The target is acylphosphatase.

Target sequence: MKRVRVKIFGRVQGVFFRYNTRKIAERLGVKGWIRNCEDGSVEAVFEGEDKAVDKIIKWCHKGPSLAKVEKVDVEEEIYRGEFKDFRIVY

Starting nanobody, the binder (numbered sequentially along the chain): QVQLQESGGGLVQAGGSLRLSCAASGSTAGILTMGWYRQAPGKEREFVAGINLLGGTKYADSVKGRFTISRDNDTVYLQMNSLKPEDTAVYYCAASDDLFDLAPSSMDYWGQGTQVTVSS

All structures and binding effects described here come from computation, and none has been measured.

Step 1. What does Phe100Ser do in the binder's CDR3?

Result: The mutation is predicted to be deleterious. It swaps an aromatic ring for a small polar group, but neither design can be placed reliably on the target, so no contact explains the decline. The starting design remains the template, the best design so far, on which each step builds.

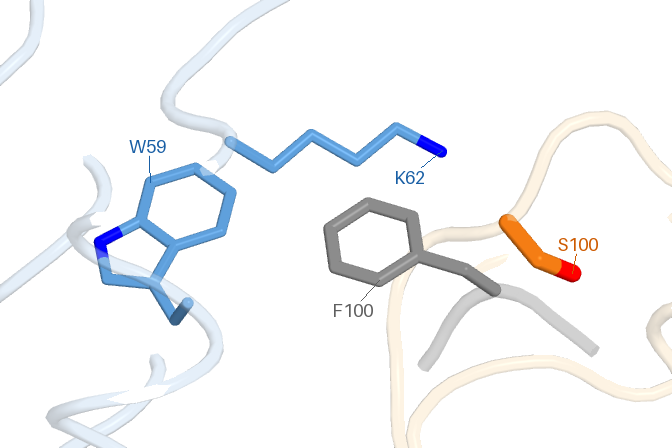
Phe100Ser is shown with target Trp59 and Lys62, with the old side chain gray, the new one orange and target residues blue. Throughout, dashed lines are the polar contacts of just the one model drawn; only those that persist from model to model count as bonds in the text.

Step 2. How does Ile31Thr fare in CDR1?

Result: This variant is expected to be a weaker binder and is dropped. Threonine keeps isoleucine's branched shape while adding polarity. The binding position is uncertain before and after, leaving the cause unknown.

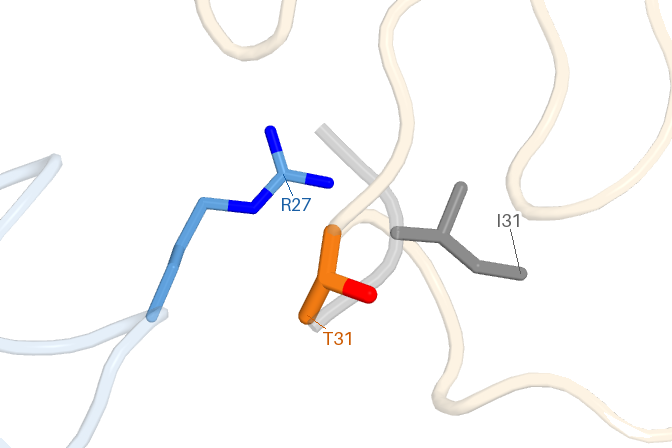
Ile31Thr is shown with target Arg27.

Step 3. What happens with Phe100Leu in CDR3?

Result: Leucine is predicted to be deleterious, so Phe100 stays. Both serine and a hydrophobic replacement fall short, which may point to a preference for the ring, although there is still no trustworthy model of the interface.

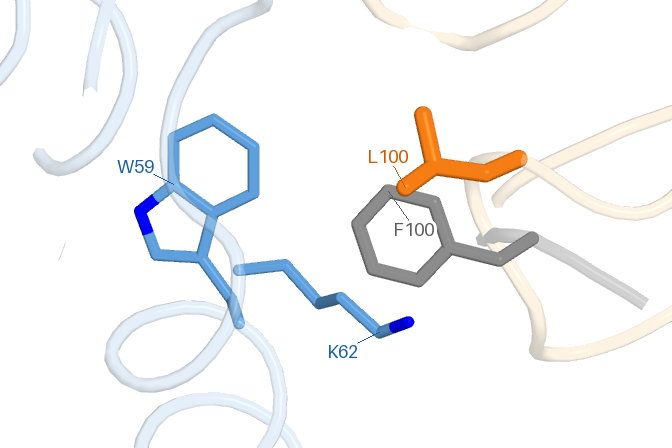
Phe100Leu is shown with target Trp59 and Lys62.

Step 4. What follows from Leu32Asn in CDR1 together with Leu53Tyr in CDR2?

Result: A weaker binder is expected, and neither mutation is kept. One leucine becomes polar and the other aromatic. Their effects cannot be separated, and the binder's placement remains unresolved.

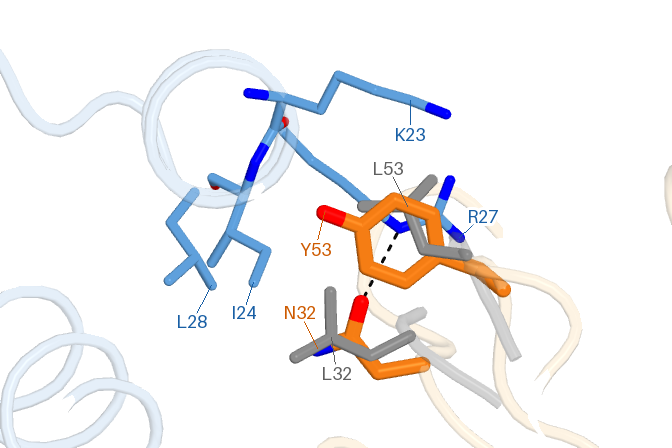
Leu32Asn and Leu53Tyr are shown with target Lys23, Ile24, Arg27 and Leu28.

Step 5. How does Leu53Trp in CDR2 compare with the template?

Result: It is predicted to be roughly neutral. Binder Trp53 rests against Arg27 on a target helix, whereas the leucine could not be reliably located. Aromatic rings often sit well against arginine, but this contact brings no clear gain, and the template is unchanged.

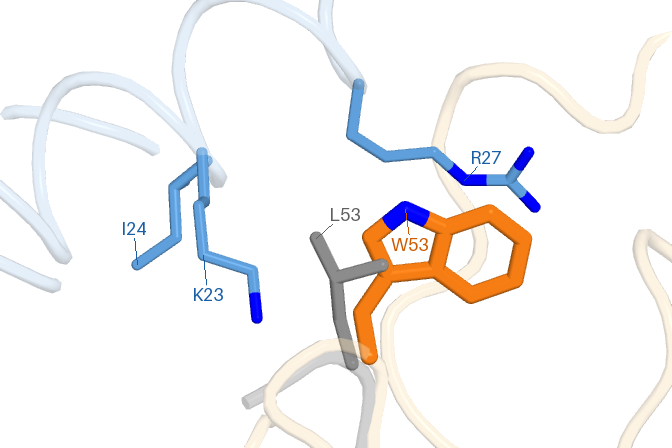
Leu53Trp is shown with target Lys23, Ile24 and Arg27.

Step 6. What do Gly30Phe in CDR1 and Leu53Ile in CDR2 do together?

Result: The pair is expected to make a far stronger binder and becomes the template. The previously uncertain interface now takes shape. Binder Phe30 nestles against target Leu28, Lys51, Ala52 and Lys55, while binder Ile53 lies against target Ile24 and Arg27.

Lysine and arginine have long hydrocarbon stems beneath their charged tips, so both new side chains plausibly cover nonpolar surface on the helices. This step cannot divide the credit between them.

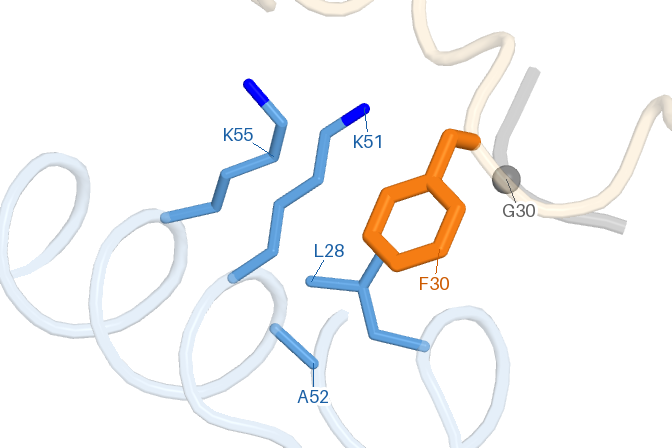
Gly30Phe is shown with target Leu28, Lys51, Ala52 and Lys55.

Step 7. What is the effect of Ile31Val in CDR1?

Result: The mutation is predicted to be beneficial and is carried forward. Binder residue 31 hydrogen-bonds to target Arg27 through its backbone both before and after. Elsewhere, binder Asp97 gains a salt bridge to target Lys51. Trimming the side chain while keeping it hydrophobic may let the loops settle differently, but its own contacts do not explain the gain.

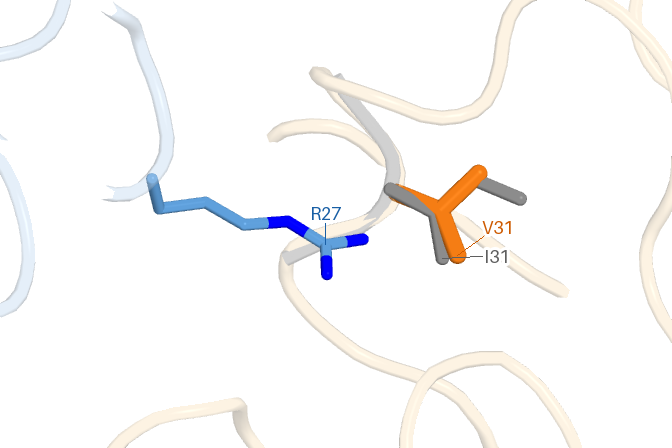
Ile31Val is shown with target Arg27.

Step 8. What comes of Ala29Lys in CDR1?

Result: A stronger binder is expected, and Lys29 joins the template. Alanine offered only a backbone hydrogen bond to target Arg27. Lysine keeps that bond, lies along target Leu28, hydrogen-bonds to that residue's backbone and forms a salt bridge with Glu49 in a target loop. Its length and positive tip seem suited to crossing a hydrophobic patch and reaching an acidic partner.

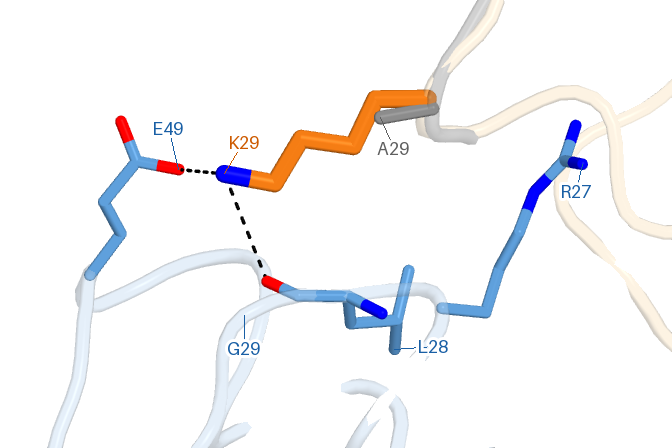
Ala29Lys is shown with target Arg27, Leu28, Gly29 and Glu49.

Step 9. How do Leu32Tyr in CDR1 and Asp97Glu in CDR3 fare as a pair?

Result: They are predicted to be strongly deleterious and are discarded. Binder Leu32 only grazed target Arg27 and Leu28, whereas Tyr32 presses against Leu28 and Lys55. Binder Glu97 keeps the salt bridge to target Lys51, but trades the bridge and packing with Lys55 for a backbone hydrogen bond.

Binder Ile53, Leu99 and Phe100 gain contacts. However, binder Thr28 and Lys29 lose their backbone bonds to target Arg27, and Lys29 also loses its bond to the backbone of target Leu28. The larger side chains may displace CDR1, though neither can be blamed alone.

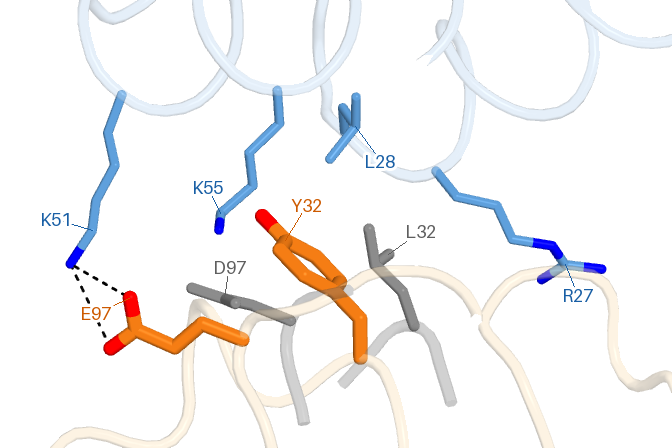
Leu32Tyr and Asp97Glu are shown with target Arg27, Leu28, Lys51 and Lys55.

Step 10. What happens with Ile53Tyr in CDR2 plus Leu99Tyr in CDR3?

Result: This variant is expected to be a much weaker binder, and the template stands. Binder Tyr53 still meets target Arg27, and binder Tyr99 still meets target Trp59, but both lose the contact their predecessors made with target Ile24. Branched aliphatic side chains may fit around Ile24 better than these tyrosines, although each mutation's share is unknown.

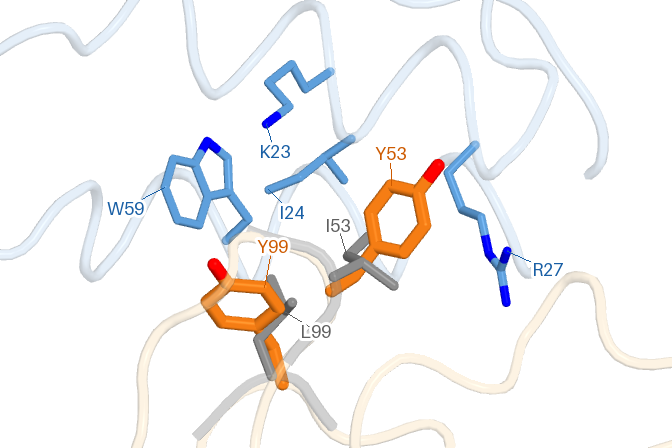
Ile53Tyr and Leu99Tyr are shown with target Lys23, Ile24, Arg27 and Trp59.

Step 11. What does Lys29Gly do in CDR1?

Result: The prediction is strongly deleterious, so Lys29 is retained. Glycine preserves the backbone bond to target Arg27 but gives up the Glu49 salt bridge and the packing and hydrogen bonding with Leu28. As with alanine, the backbone bond alone appears unable to match what lysine provides. Glycine may also loosen the loop.

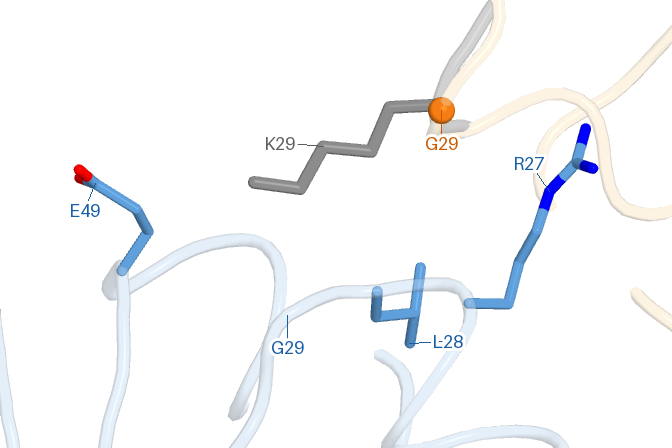
Lys29Gly is shown with target Arg27, Leu28, Gly29 and Glu49.

Step 12. How does Asp98Gly fare in CDR3?

Result: A far weaker binder is expected, and Asp98 stays. The aspartate forms a salt bridge with target Lys58, while glycine makes no lasting contact. Losing a negative charge beside this lysine-rich helix is the likely cost, perhaps compounded by a more flexible loop.

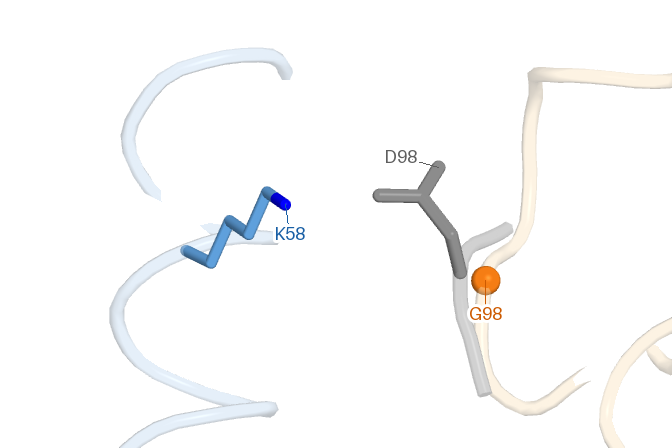
Asp98Gly is shown with target Lys58.

Step 13. What is the effect of Phe30Tyr in CDR1?

Result: Tyrosine is predicted to be about neutral, and the template keeps Phe30. The ring still sits against target Leu28, Lys51 and Ala52. Contact with Lys55 disappears, while hydrogen bonds form to Glu49 and the backbone of Ala52. These changes may offset each other, especially since a hydroxyl must give up bonds to water to bond with the target.

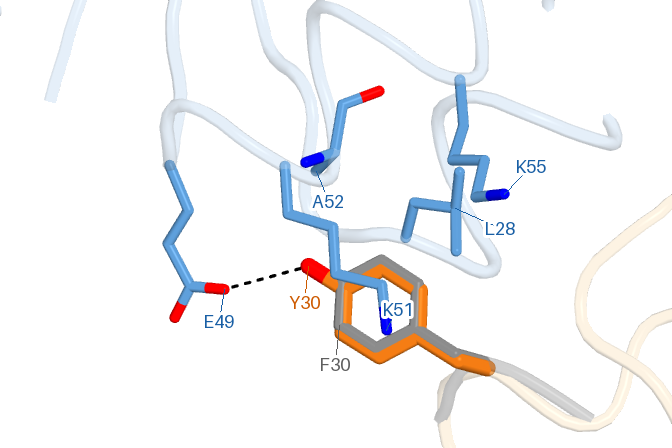
Phe30Tyr is shown with target Leu28, Glu49, Lys51, Ala52 and Lys55.

Step 14. What follows from Phe30Asp in CDR1?

Result: This mutation is predicted to be highly deleterious and is dropped. Binder Asp30 merely brushes target Leu28 and Lys55, forming no salt bridge despite the nearby lysines. Binder Lys29 also loses its contacts with target Leu28 and Glu49, and new packing between binder Leu32 and target Leu28 does not compensate. The ring probably both covers the patch and positions its neighbor.

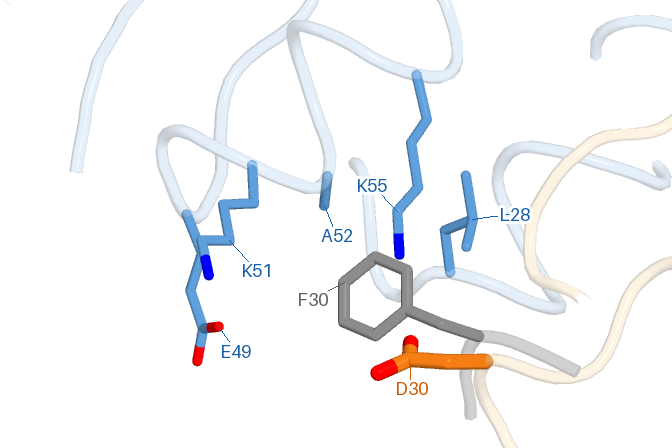
Phe30Asp is shown with target Leu28, Glu49, Lys51, Ala52 and Lys55.

Step 15. How do Lys29His and Phe30Tyr fare together in CDR1?

Result: The combination is expected to be a weaker binder and is not kept. Binder Tyr30 makes the same contacts as in step 13, and binder Leu32 gains contact with target Leu28. Binder His29 only skims target Arg27 and Leu28, losing lysine's hydrogen bonds and salt bridge. Since Phe30Tyr alone was predicted to be neutral, the shorter, mostly uncharged histidine is the likely cause.

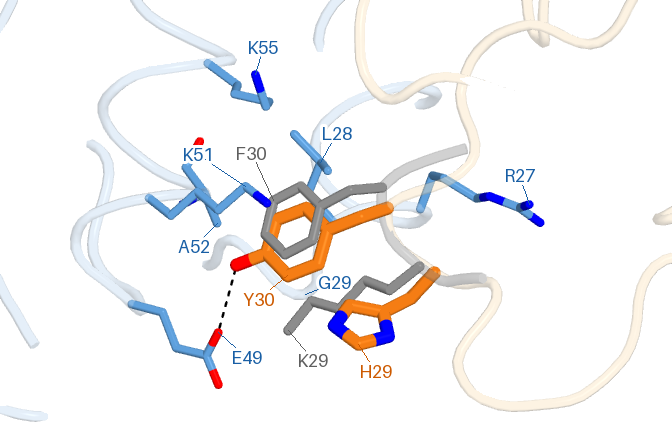
Lys29His and Phe30Tyr are shown with target Arg27, Leu28, Glu49, Lys51, Ala52 and Lys55.

Step 16. What comes of Phe30Gln in CDR1?

Result: Glutamine is predicted to be strongly deleterious, so Phe30 remains. Only a faint contact with target Lys55 survives, and binder Lys29 again loses its hold on target Leu28 and Glu49. Because uncharged glutamine suffers as aspartate did, the missing ring is a likelier explanation than charge.

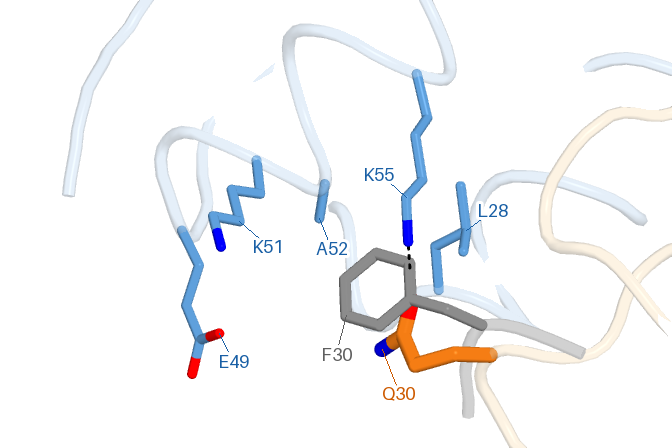
Phe30Gln is shown with target Leu28, Glu49, Lys51, Ala52 and Lys55.

Step 17. What do Lys29Trp in CDR1 and Leu99Phe in CDR3 do together?

Result: A much weaker binder is expected, and both mutations are discarded. Binder Trp29 leans on target Leu28 and Ala52 but lacks lysine's hydrogen bonds and salt bridge. Binder Phe30 loses target Leu28, and binder Asp97 loses its bridge to target Lys51. Binder Phe99 keeps leucine's contacts with target Ile24 and Trp59, so suspicion falls mainly on tryptophan, though neither mutation is tested alone.

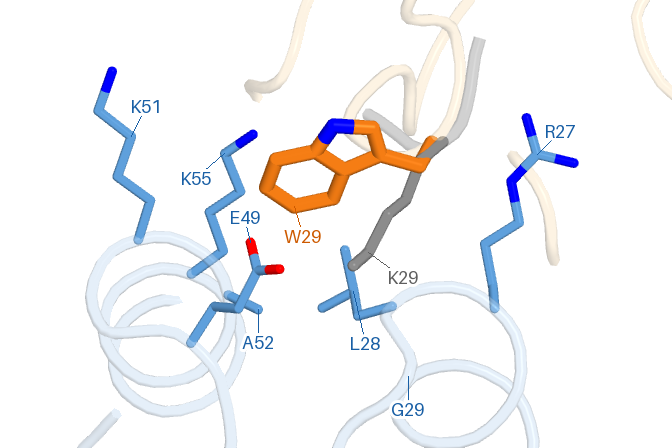
Lys29Trp is shown with target Arg27, Leu28, Glu49, Lys51, Ala52 and Lys55.

The best design overall is the template from step 8, carrying Ala29Lys, Gly30Phe, Ile31Val and Leu53Ile. It is expected to be a far stronger binder than the starting design, and its interface is modelled with confidence.

Final sequence: QVQLQESGGGLVQAGGSLRLSCAASGSTKFVLTMGWYRQAPGKEREFVAGINILGGTKYADSVKGRFTISRDNDTVYLQMNSLKPEDTAVYYCAASDDLFDLAPSSMDYWGQGTQVTVSS

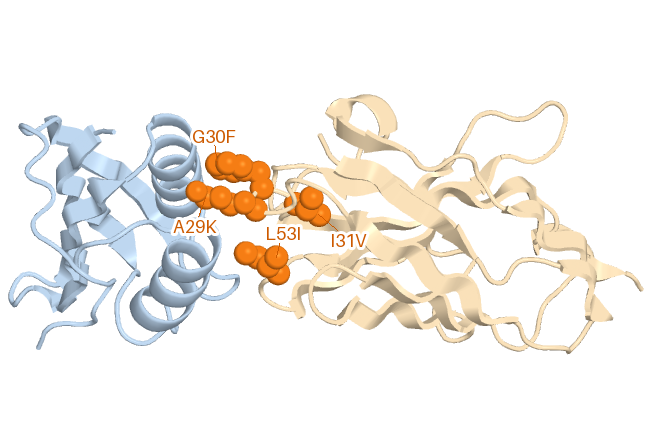
The final complex is shown with the target pale blue, the binder pale orange and the side chains that differ from the start as orange spheres.

Against this target, the predictions favor hydrophobic coverage of the helices, supported by complementary charges. In the binder's CDR1, they favor phenylalanine or tyrosine at 30 over target Leu28, Lys51 and Ala52, lysine at 29 reaching target Glu49, and valine at 31. The backbone of binder residues 28, 29 and 31 holds target Arg27, which also pairs with the binder's framework Asp74, despite the like charge of binder Arg71 nearby.

Binder Ile53, Leu54 and Leu99 supply aliphatic side chains around target Ile24, while Leu54, Leu99 and Phe100 cover target Trp59. Acidic side chains suit the target's lysines, with binder Asp97 meeting Lys51 and Lys55, and binder Asp98 meeting Lys58.

The predictions argue against trading the ring at binder position 30 for aspartate or glutamine, replacing Lys29 or removing the charge at 98. They also disfavor the bulkier pairs tried at 32 and 97 and at 53 and 99, which give up existing contacts with the target.